User: The target is 30S ribosomal protein S1 from an unclassified Bacteroidota organism, possibly just one domain of it.

Target sequence: MSKLTDAQKRYIEKLQPGQRATGVVKSFQDFGAFVSIGLISGLLHNKNIRWGRVEHPEHHLRLGQKIEIIILEVDKQNHRVSFGLKQLHQDPWEKFSLRHNSGDIISGTVLFKKPFGLIIQIVSGIEALLHVSELPEYNQSPNAIDHYHVDETYELKILELDKESKKLKVGFS

Starting minibinder sequence: MSSAASRRSRREWIRKMVEAARHGPPERLRLFVAGAAYWLNDRAELREVLRELRALEPADREAIRRAASENDDFTADELAILR

Folding the sequences together gives this model.
């Protein structure tokens, strides 16, 4: 990218962590999105986009999208700014882990199919693994996963829940 | 750092991989290896599992290493832990 002007450098030097701003999504990289807040752009890293997994930032953001962000860090030496989006929202694991335990029956919707299983959305920001070995058809068909489709909702049992690592594994009851 | 729940989950994954290595077609083992790699998204946790696999019988360990080598989610350094 081009060098920053003196005006841009002075703008960055006045920014403080904790400030909120409206940004515009300008571009994507594998590790995040660059967001403009006026004279300058900063990095909205994948880990700061949402509380759940981010495989690609463009799954959750669009070019030109206006978003409310918070400044997380200002590196005045290198004139770099880091933004957060998820920090403006509560971590869904806080309520989920208080309300649920292994053995509970919950509703989940298929987000993706992978060769090894289904990635299931339970609530926004909490995804679970349903491994192919937990499918009823697993022992009868090498193509058991083909009976399940993206966007379909199933009643599922929590098999393993680890709130420290925010990992959730489900199966059929 | 790993919790008691995390250690129990890792042992369960290892048990399933060993069962698949001994009793199923290689495709099933690859599915458990890929599932474990997804579940253990943290490279430090993954390396801990790989170190735990060193205690397995050599035939079981080698079957798992081969399945993992066919999975793009493992680095050469990680696979070397199983040698």
């Amino acid at each position: 990218m081009s060098k920053l002007t003196d005006a841009q450098k002075r703008y960055i030097e006045k920014l403080q962590p904790g400030q909120r701003a409206t940004g515009v999504v300008k571009s994507f990289q594998d590790f995040g999105a660059f967001v403009s807040i006026g004279l300058i752009s900063g990095l909205l890293h994948n880990k700061n986009i949402r509380w759940g997994r981010v495989e690609h930032p463009e799954h959750h953001l669009r070019l030109g999208q206006k978003i409310e962000i918070i400044i997380l860090e200002v590196d005045k030496q290198n004139h770099r700014v880091s933004f957060g989006l998820k920090q403006l929202h509560q971590d869904p694991w806080e309520k989920f882990s208080l309300r649920h335990n292994s053995g509970d029956i919950i509703s989940g919707t298929v987000l993706f199919k992978k060769p090894f299983g289904l990635i299931i959305q339970i609530v926004s920001g909490i995804e679970a693994l349903l491994h192919v070995s937990e499918l009823p058809e697993y022992n009868q068909s090498p193509n058991a996963i083909d009976h399940y489709h993206v966007d379909e909702t199933y009643e599922l049992k929590i098999l393993e829940l680890d709130k420290e690592s925010k990992k959730l594994k489900v199966g059929f009851s | 750092m790993s919790s008691a729940a995390s250690r129990r989950s890792r042992r369960e994954w290892i048990r399933k991989m060993v069962e698949a290595a001994r009793h199923g077609p290689p495709e099933r083992l690859r599915l458990f290896v890929a599932g474990a790699a997804y579940w253990l998204n943290d490279r430090a946790e993954l390396r801990e599992v790989l170190r735990e696999l060193r205690a397995l019988e050599p035939a079981d360990r080698e079957a798992i290493r081969r399945a993992a080598s066919e999975n793009d989610d493992f680095t050469a350094d990680e696979l070397a832990i199983l040698r």

Model: All structures and outcomes here are computed predictions, and none has been tested by experiment.

User: What does A34F do in the binder's second helix?

Model: It is predicted to be harmful. A34 rests against the target's F116, and with phenylalanine there, the binder has no reliable placement. The rigid ring may be hard to fit beside F116. The starting design remains the template, meaning the best design so far, on which each step builds.

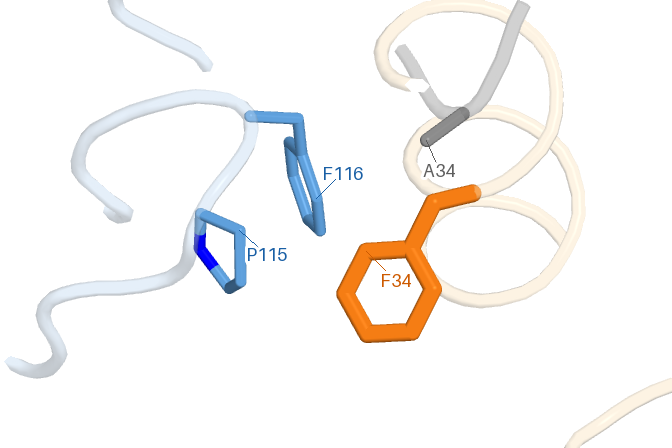
A34F beside target P115 and F116, with the old side chain gray, the new one orange and target residues blue. Dashes in these pictures mark polar contacts in a single prediction; the description keeps to bonds found in a majority of the models.

User: What about F32H, in the same helix?

Model: This replacement is predicted to be helpful. F32 lies against the target's H131 and S133, while histidine keeps only the H131 contact. A smaller, more polar ring may suit this polar patch better. F32H enters the template.

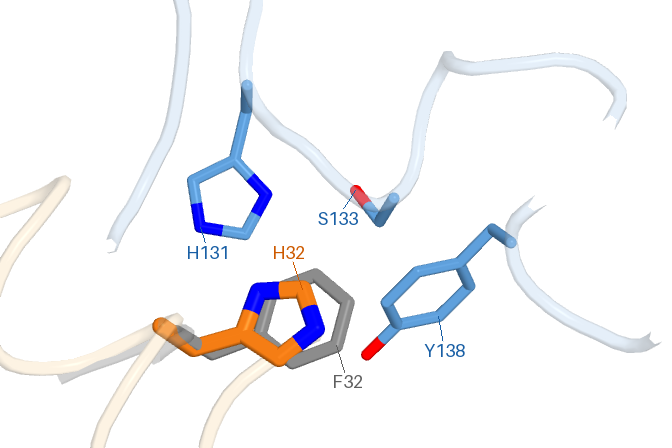
F32H near target H131, S133 and Y138.

User: And taking that position on to H32T?

Model: The prediction is that it is very harmful. H32 leans on the target's H131, but with threonine the complex becomes uncertain. A short, branched side chain probably cannot cover H131 as a ring does, and it also suits helices less well. H32 stays.

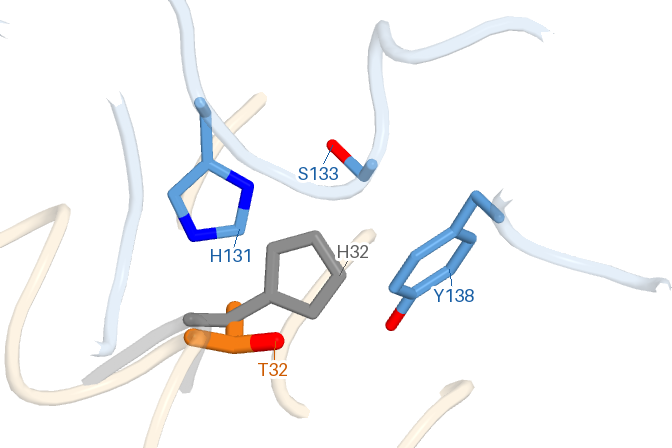
H32T with target H131, S133 and Y138.

User: How does N41D fare, in the loop after the second helix?

Model: It is predicted to be harmless, with no real gain. N41 touches the target's R53 and hydrogen-bonds to it. Aspartate stays against R53 and forms salt bridges with both it and target K167. The cost of drawing charged groups out of water may offset their attraction. The template keeps N41.

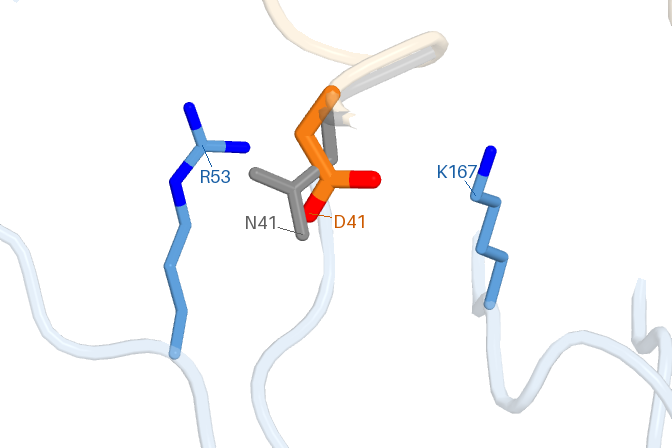
N41D alongside target R53 and K167.

User: Back at position 34, what does A34L do?

Model: This step comes out as harmless in the predictions. Leucine sits against the target's F116 just as alanine does. The site therefore seems to accept a larger side chain, perhaps because leucine can adjust where phenylalanine's ring cannot. The extra bulk earns nothing, so A34 stays.

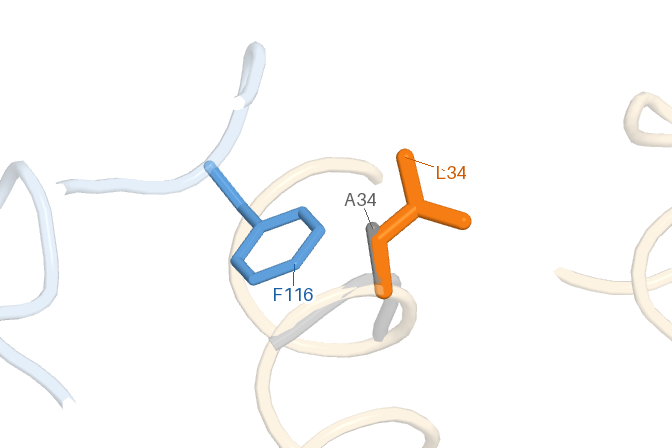
A34L next to target F116.

User: What happens with L31V in the second helix and L40S in the following loop?

Model: Together they are predicted to be very harmful. L31 nestles among the target's P115, F116 and V132 and makes a backbone hydrogen bond with H131, whereas L40 only grazes target K167. With both replaced, no dependable binding arrangement emerges. L31 has more to lose, but this step cannot separate their effects. Neither is kept.

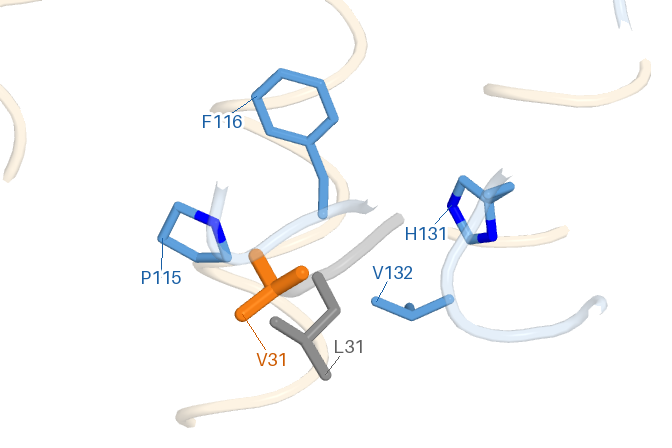
L31V among target P115, F116, H131 and V132.

User: What about S9K, in the first helix?

Model: Lysine here is predicted to be very harmful. S9 hydrogen-bonds to the target's E160, and after the replacement the binder's position is unresolved. Although a positive charge might seem a good match for glutamate, the spacing may only suit a short side chain. S9 is retained.

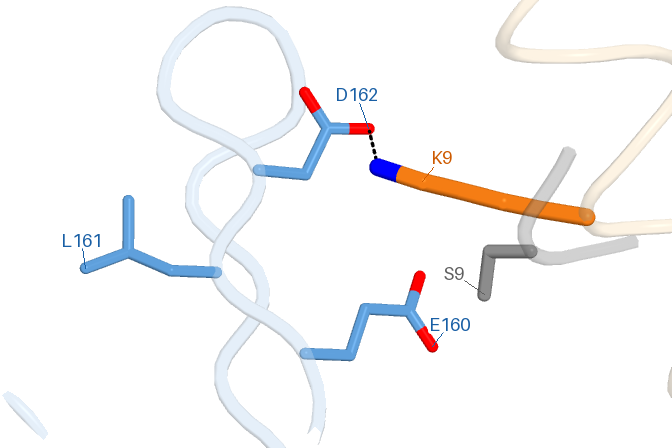
S9K near target E160, L161 and D162.

User: And Y38R, in the second helix?

Model: It is predicted to be strongly harmful. Y38 presses against the target's R53, F116 and I119, with a backbone hydrogen bond to R53. The arginine version yields no trustworthy complex. It likely covers the nonpolar surface poorly while bringing a positive charge close to R53. The template is unchanged.

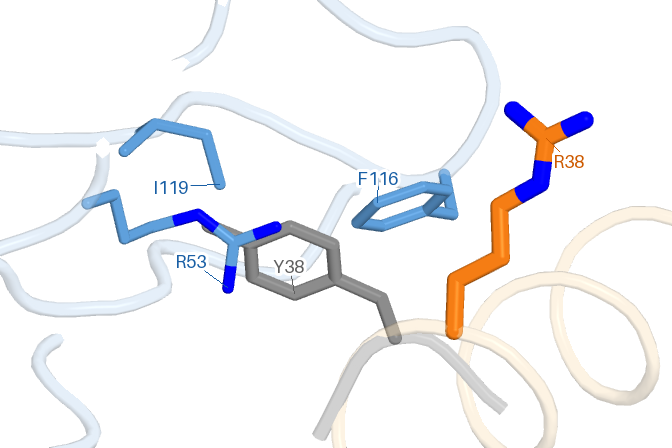
Y38R with target R53, F116 and I119.

User: What does L31V do by itself?

Model: Even alone, it is predicted to be very harmful. Leucine's fit against target P115, F116 and V132 gives way to an uncertain placement. Valine is also hydrophobic, but it is shorter and branches closer to the backbone, so it probably fails to fill the site. This is enough to account for the earlier paired result, leaving the effect of L40S unknown. L31 stays.

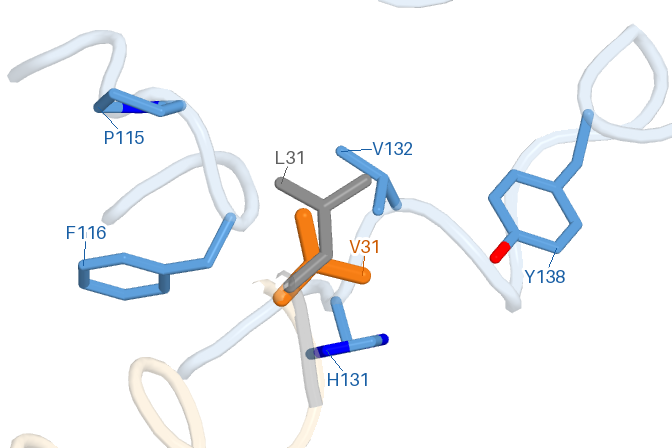
L31V with target P115, F116, H131, V132 and Y138.

User: How about Y38V?

Model: The predicted effect is again very harmful. Tyrosine spans the target's R53, F116 and I119, while the valine version cannot be placed with confidence. Valine adds no charge, which suggests that losing the large ring is damaging in itself. The template keeps Y38.

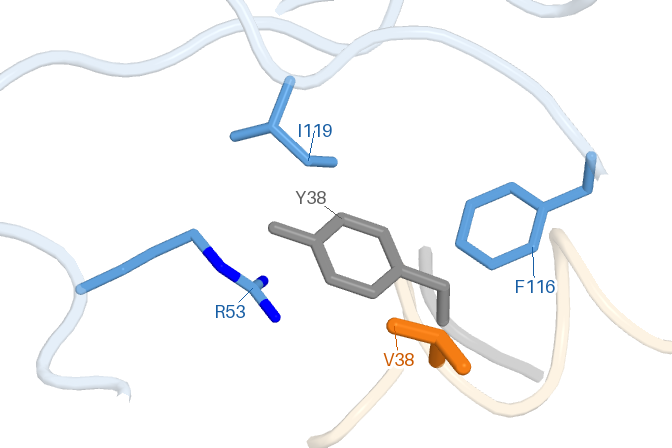
Y38V beside target R53, F116 and I119.

User: What if R28Q and Y38F are made together in the second helix?

Model: That pair is predicted to be very harmful. Glutamine still lies against the target's Y138, as R28 does. Phenylalanine keeps tyrosine's contacts with target R53, F116 and I119 and also reaches L129. However, the backbone hydrogen bond from position 38 to R53 disappears, as does the hydrogen bond from binder N41 to R53. Those losses may explain the result, but neither replacement can be blamed alone. Both are dropped.

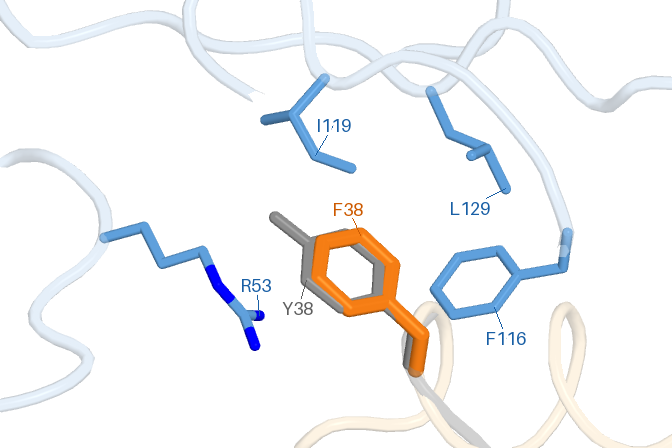
Y38F among target R53, F116, I119 and L129.

User: What does L31R do?

Model: Arginine at this position is predicted to be highly harmful. Leucine occupies the nonpolar patch of target P115, F116 and V132, and with arginine the binder finds no convincing position. Burying a charge there is probably costly. Taken with L31V, this suggests that both shape and hydrophobicity matter, and L31 remains.

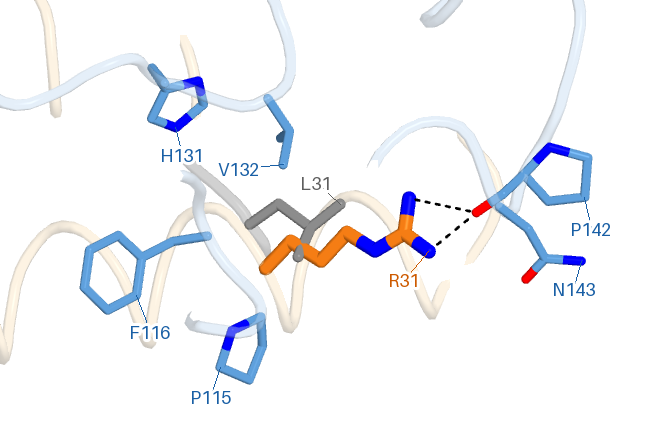
L31R near target P115, F116, H131 and V132.

User: And K16Q, in the first helix?

Model: This is predicted to be harmless, leaving the design about level. K16 forms a salt bridge with the target's E134 but also sits near the positive K169. Glutamine only brushes K169, and binder N41 stops resting against target R53. Giving up an attraction and a repulsion together may roughly balance out. The template retains K16.

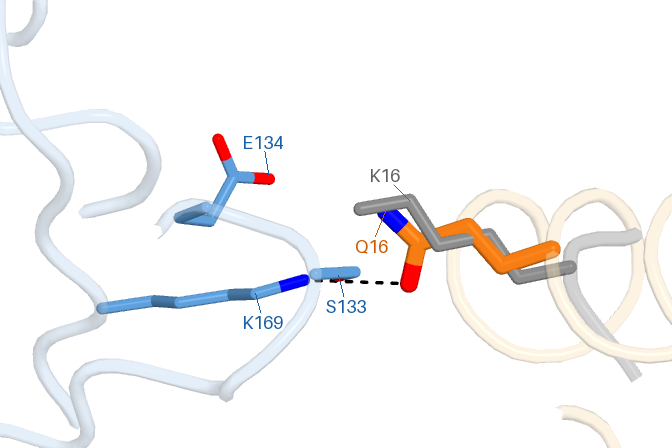
K16Q with target S133, E134 and K169.

User: How does N41W turn out?

Model: Very harmful, according to the prediction. Tryptophan still touches the target's R53 but lacks asparagine's hydrogen bond to it, and a new hydrogen bond from binder Y38 to target E55 does not compensate. Since aspartate is tolerated, this loop position seems to prefer a small polar partner for R53. The replacement is discarded.

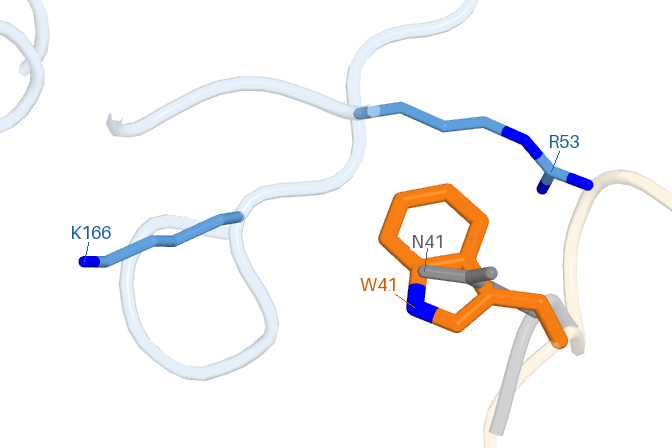
N41W beside target R53 and K166.

User: What about H23R, in the first helix, combined with N41D?

Model: The combination is predicted to be helpful. Position 41 stays against the target's R53 and exchanges its hydrogen bond for a salt bridge. Neither histidine nor arginine at position 23 makes lasting contact with the target. N41D alone makes little difference, which points to a role for H23R, by itself or with D41, though the contacts do not explain it. Both join the template.

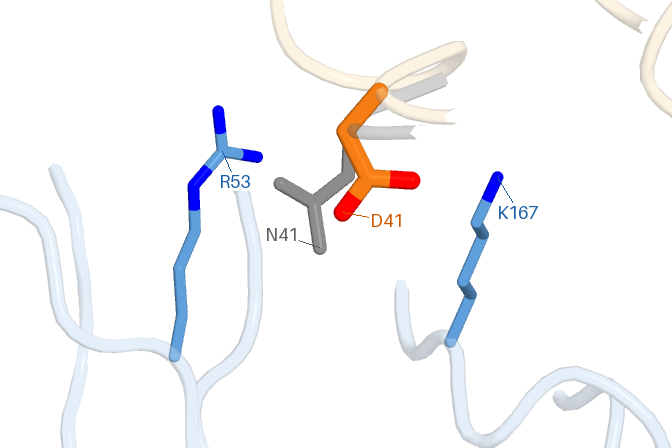
N41D near target R53 and K167.

User: What does L40Y do in the loop?

Model: It is predicted to be helpful. Tyrosine, like leucine, only skims the target's K167, and elsewhere binder S3 loses its contact with target E164. These contacts offer no clear reason for the gain. L40Y is carried forward in the template.

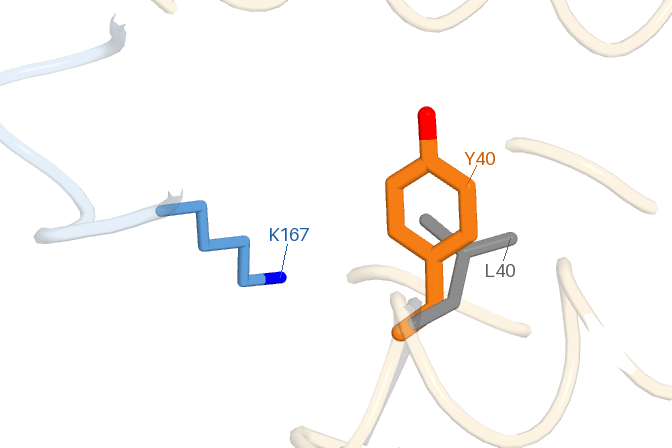
L40Y next to target K167.

User: How does H32N fare?

Model: This step is predicted to be harmful. Histidine rests on the target's H131, which asparagine hardly reaches, and binder R28 loses a hydrogen bond to the backbone of target Y138. Polarity alone apparently cannot substitute for the ring. H32 is kept.

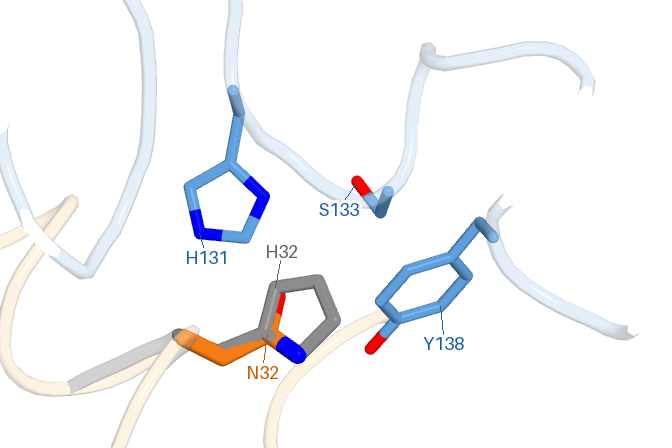
H32N alongside target H131, S133 and Y138.

User: And H32D?

Model: Aspartate is predicted to be very harmful here. Histidine's contact with target H131 dwindles to a faint touch, and binder R28 again loses its hydrogen bond to the Y138 backbone. Binder K16 also gives up its salt bridge with target E134 and gains a hydrogen bond to S133. Since asparagine is similar in size and does less damage, the negative charge probably adds to the cost of losing the ring. The template stands.

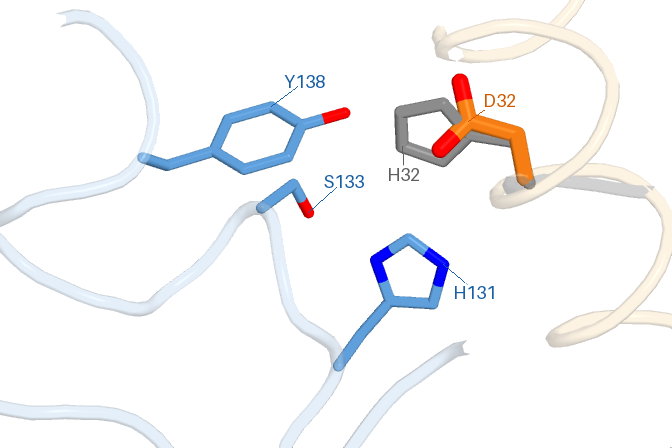
H32D near target H131, S133 and Y138.

User: Which design is best overall?

Model: It is the template carrying H23R, F32H, L40Y and N41D. It is predicted to be far better than the starting design, with a confidently modelled interface.

Final sequence: MSSAASRRSRREWIRKMVEAARRGPPERLRLHVAGAAYWYDDRAELREVLRELRALEPADREAIRRAASENDDFTADELAILR

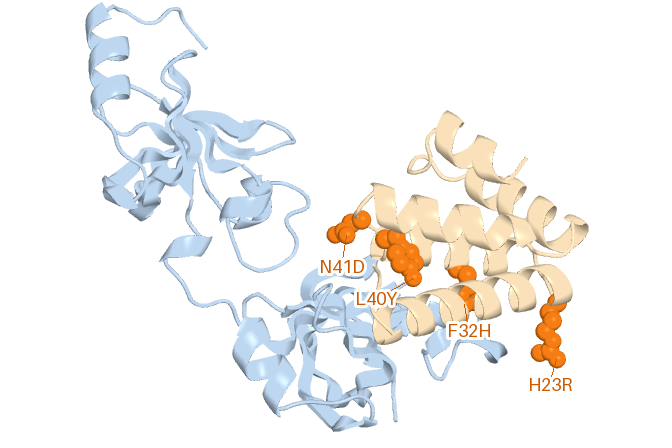
The whole final complex, with the target pale blue, the binder pale orange and side chains that differ from the start as orange spheres.

User: What does this target want from a binder?

Model: The predictions favor a closely fitted, largely nonpolar center on the binder's second helix. That means leucine at 31 against target F116 and V132, tyrosine at 38 across R53, F116 and I119, and a ring at 32, preferably histidine, against H131. Alanine or leucine suits position 34 beside F116. Binder W13 and W39 also cover the surface around target L129 and K169, although no step tests them.

Around that center, they favor small polar side chains at 9 and 41: serine for target E160, and aspartate or asparagine for target R53. Binder R28 hydrogen-bonds to target Y138 and N139, and binder E45 pairs with K167, but their individual importance is unknown. The salt bridge from binder K16 to target E134 appears dispensable. Binder Y40, and R23 alongside D41, are favored for reasons the contacts do not reveal.

The predictions argue against shortening or charging L31, removing the ring at 32 or 38, and introducing lysine at 9, phenylalanine at 34 or tryptophan at 41. They also disfavor R28Q together with Y38F. Overall, they favor preserving side-chain fit over simply adding bulk or salt bridges.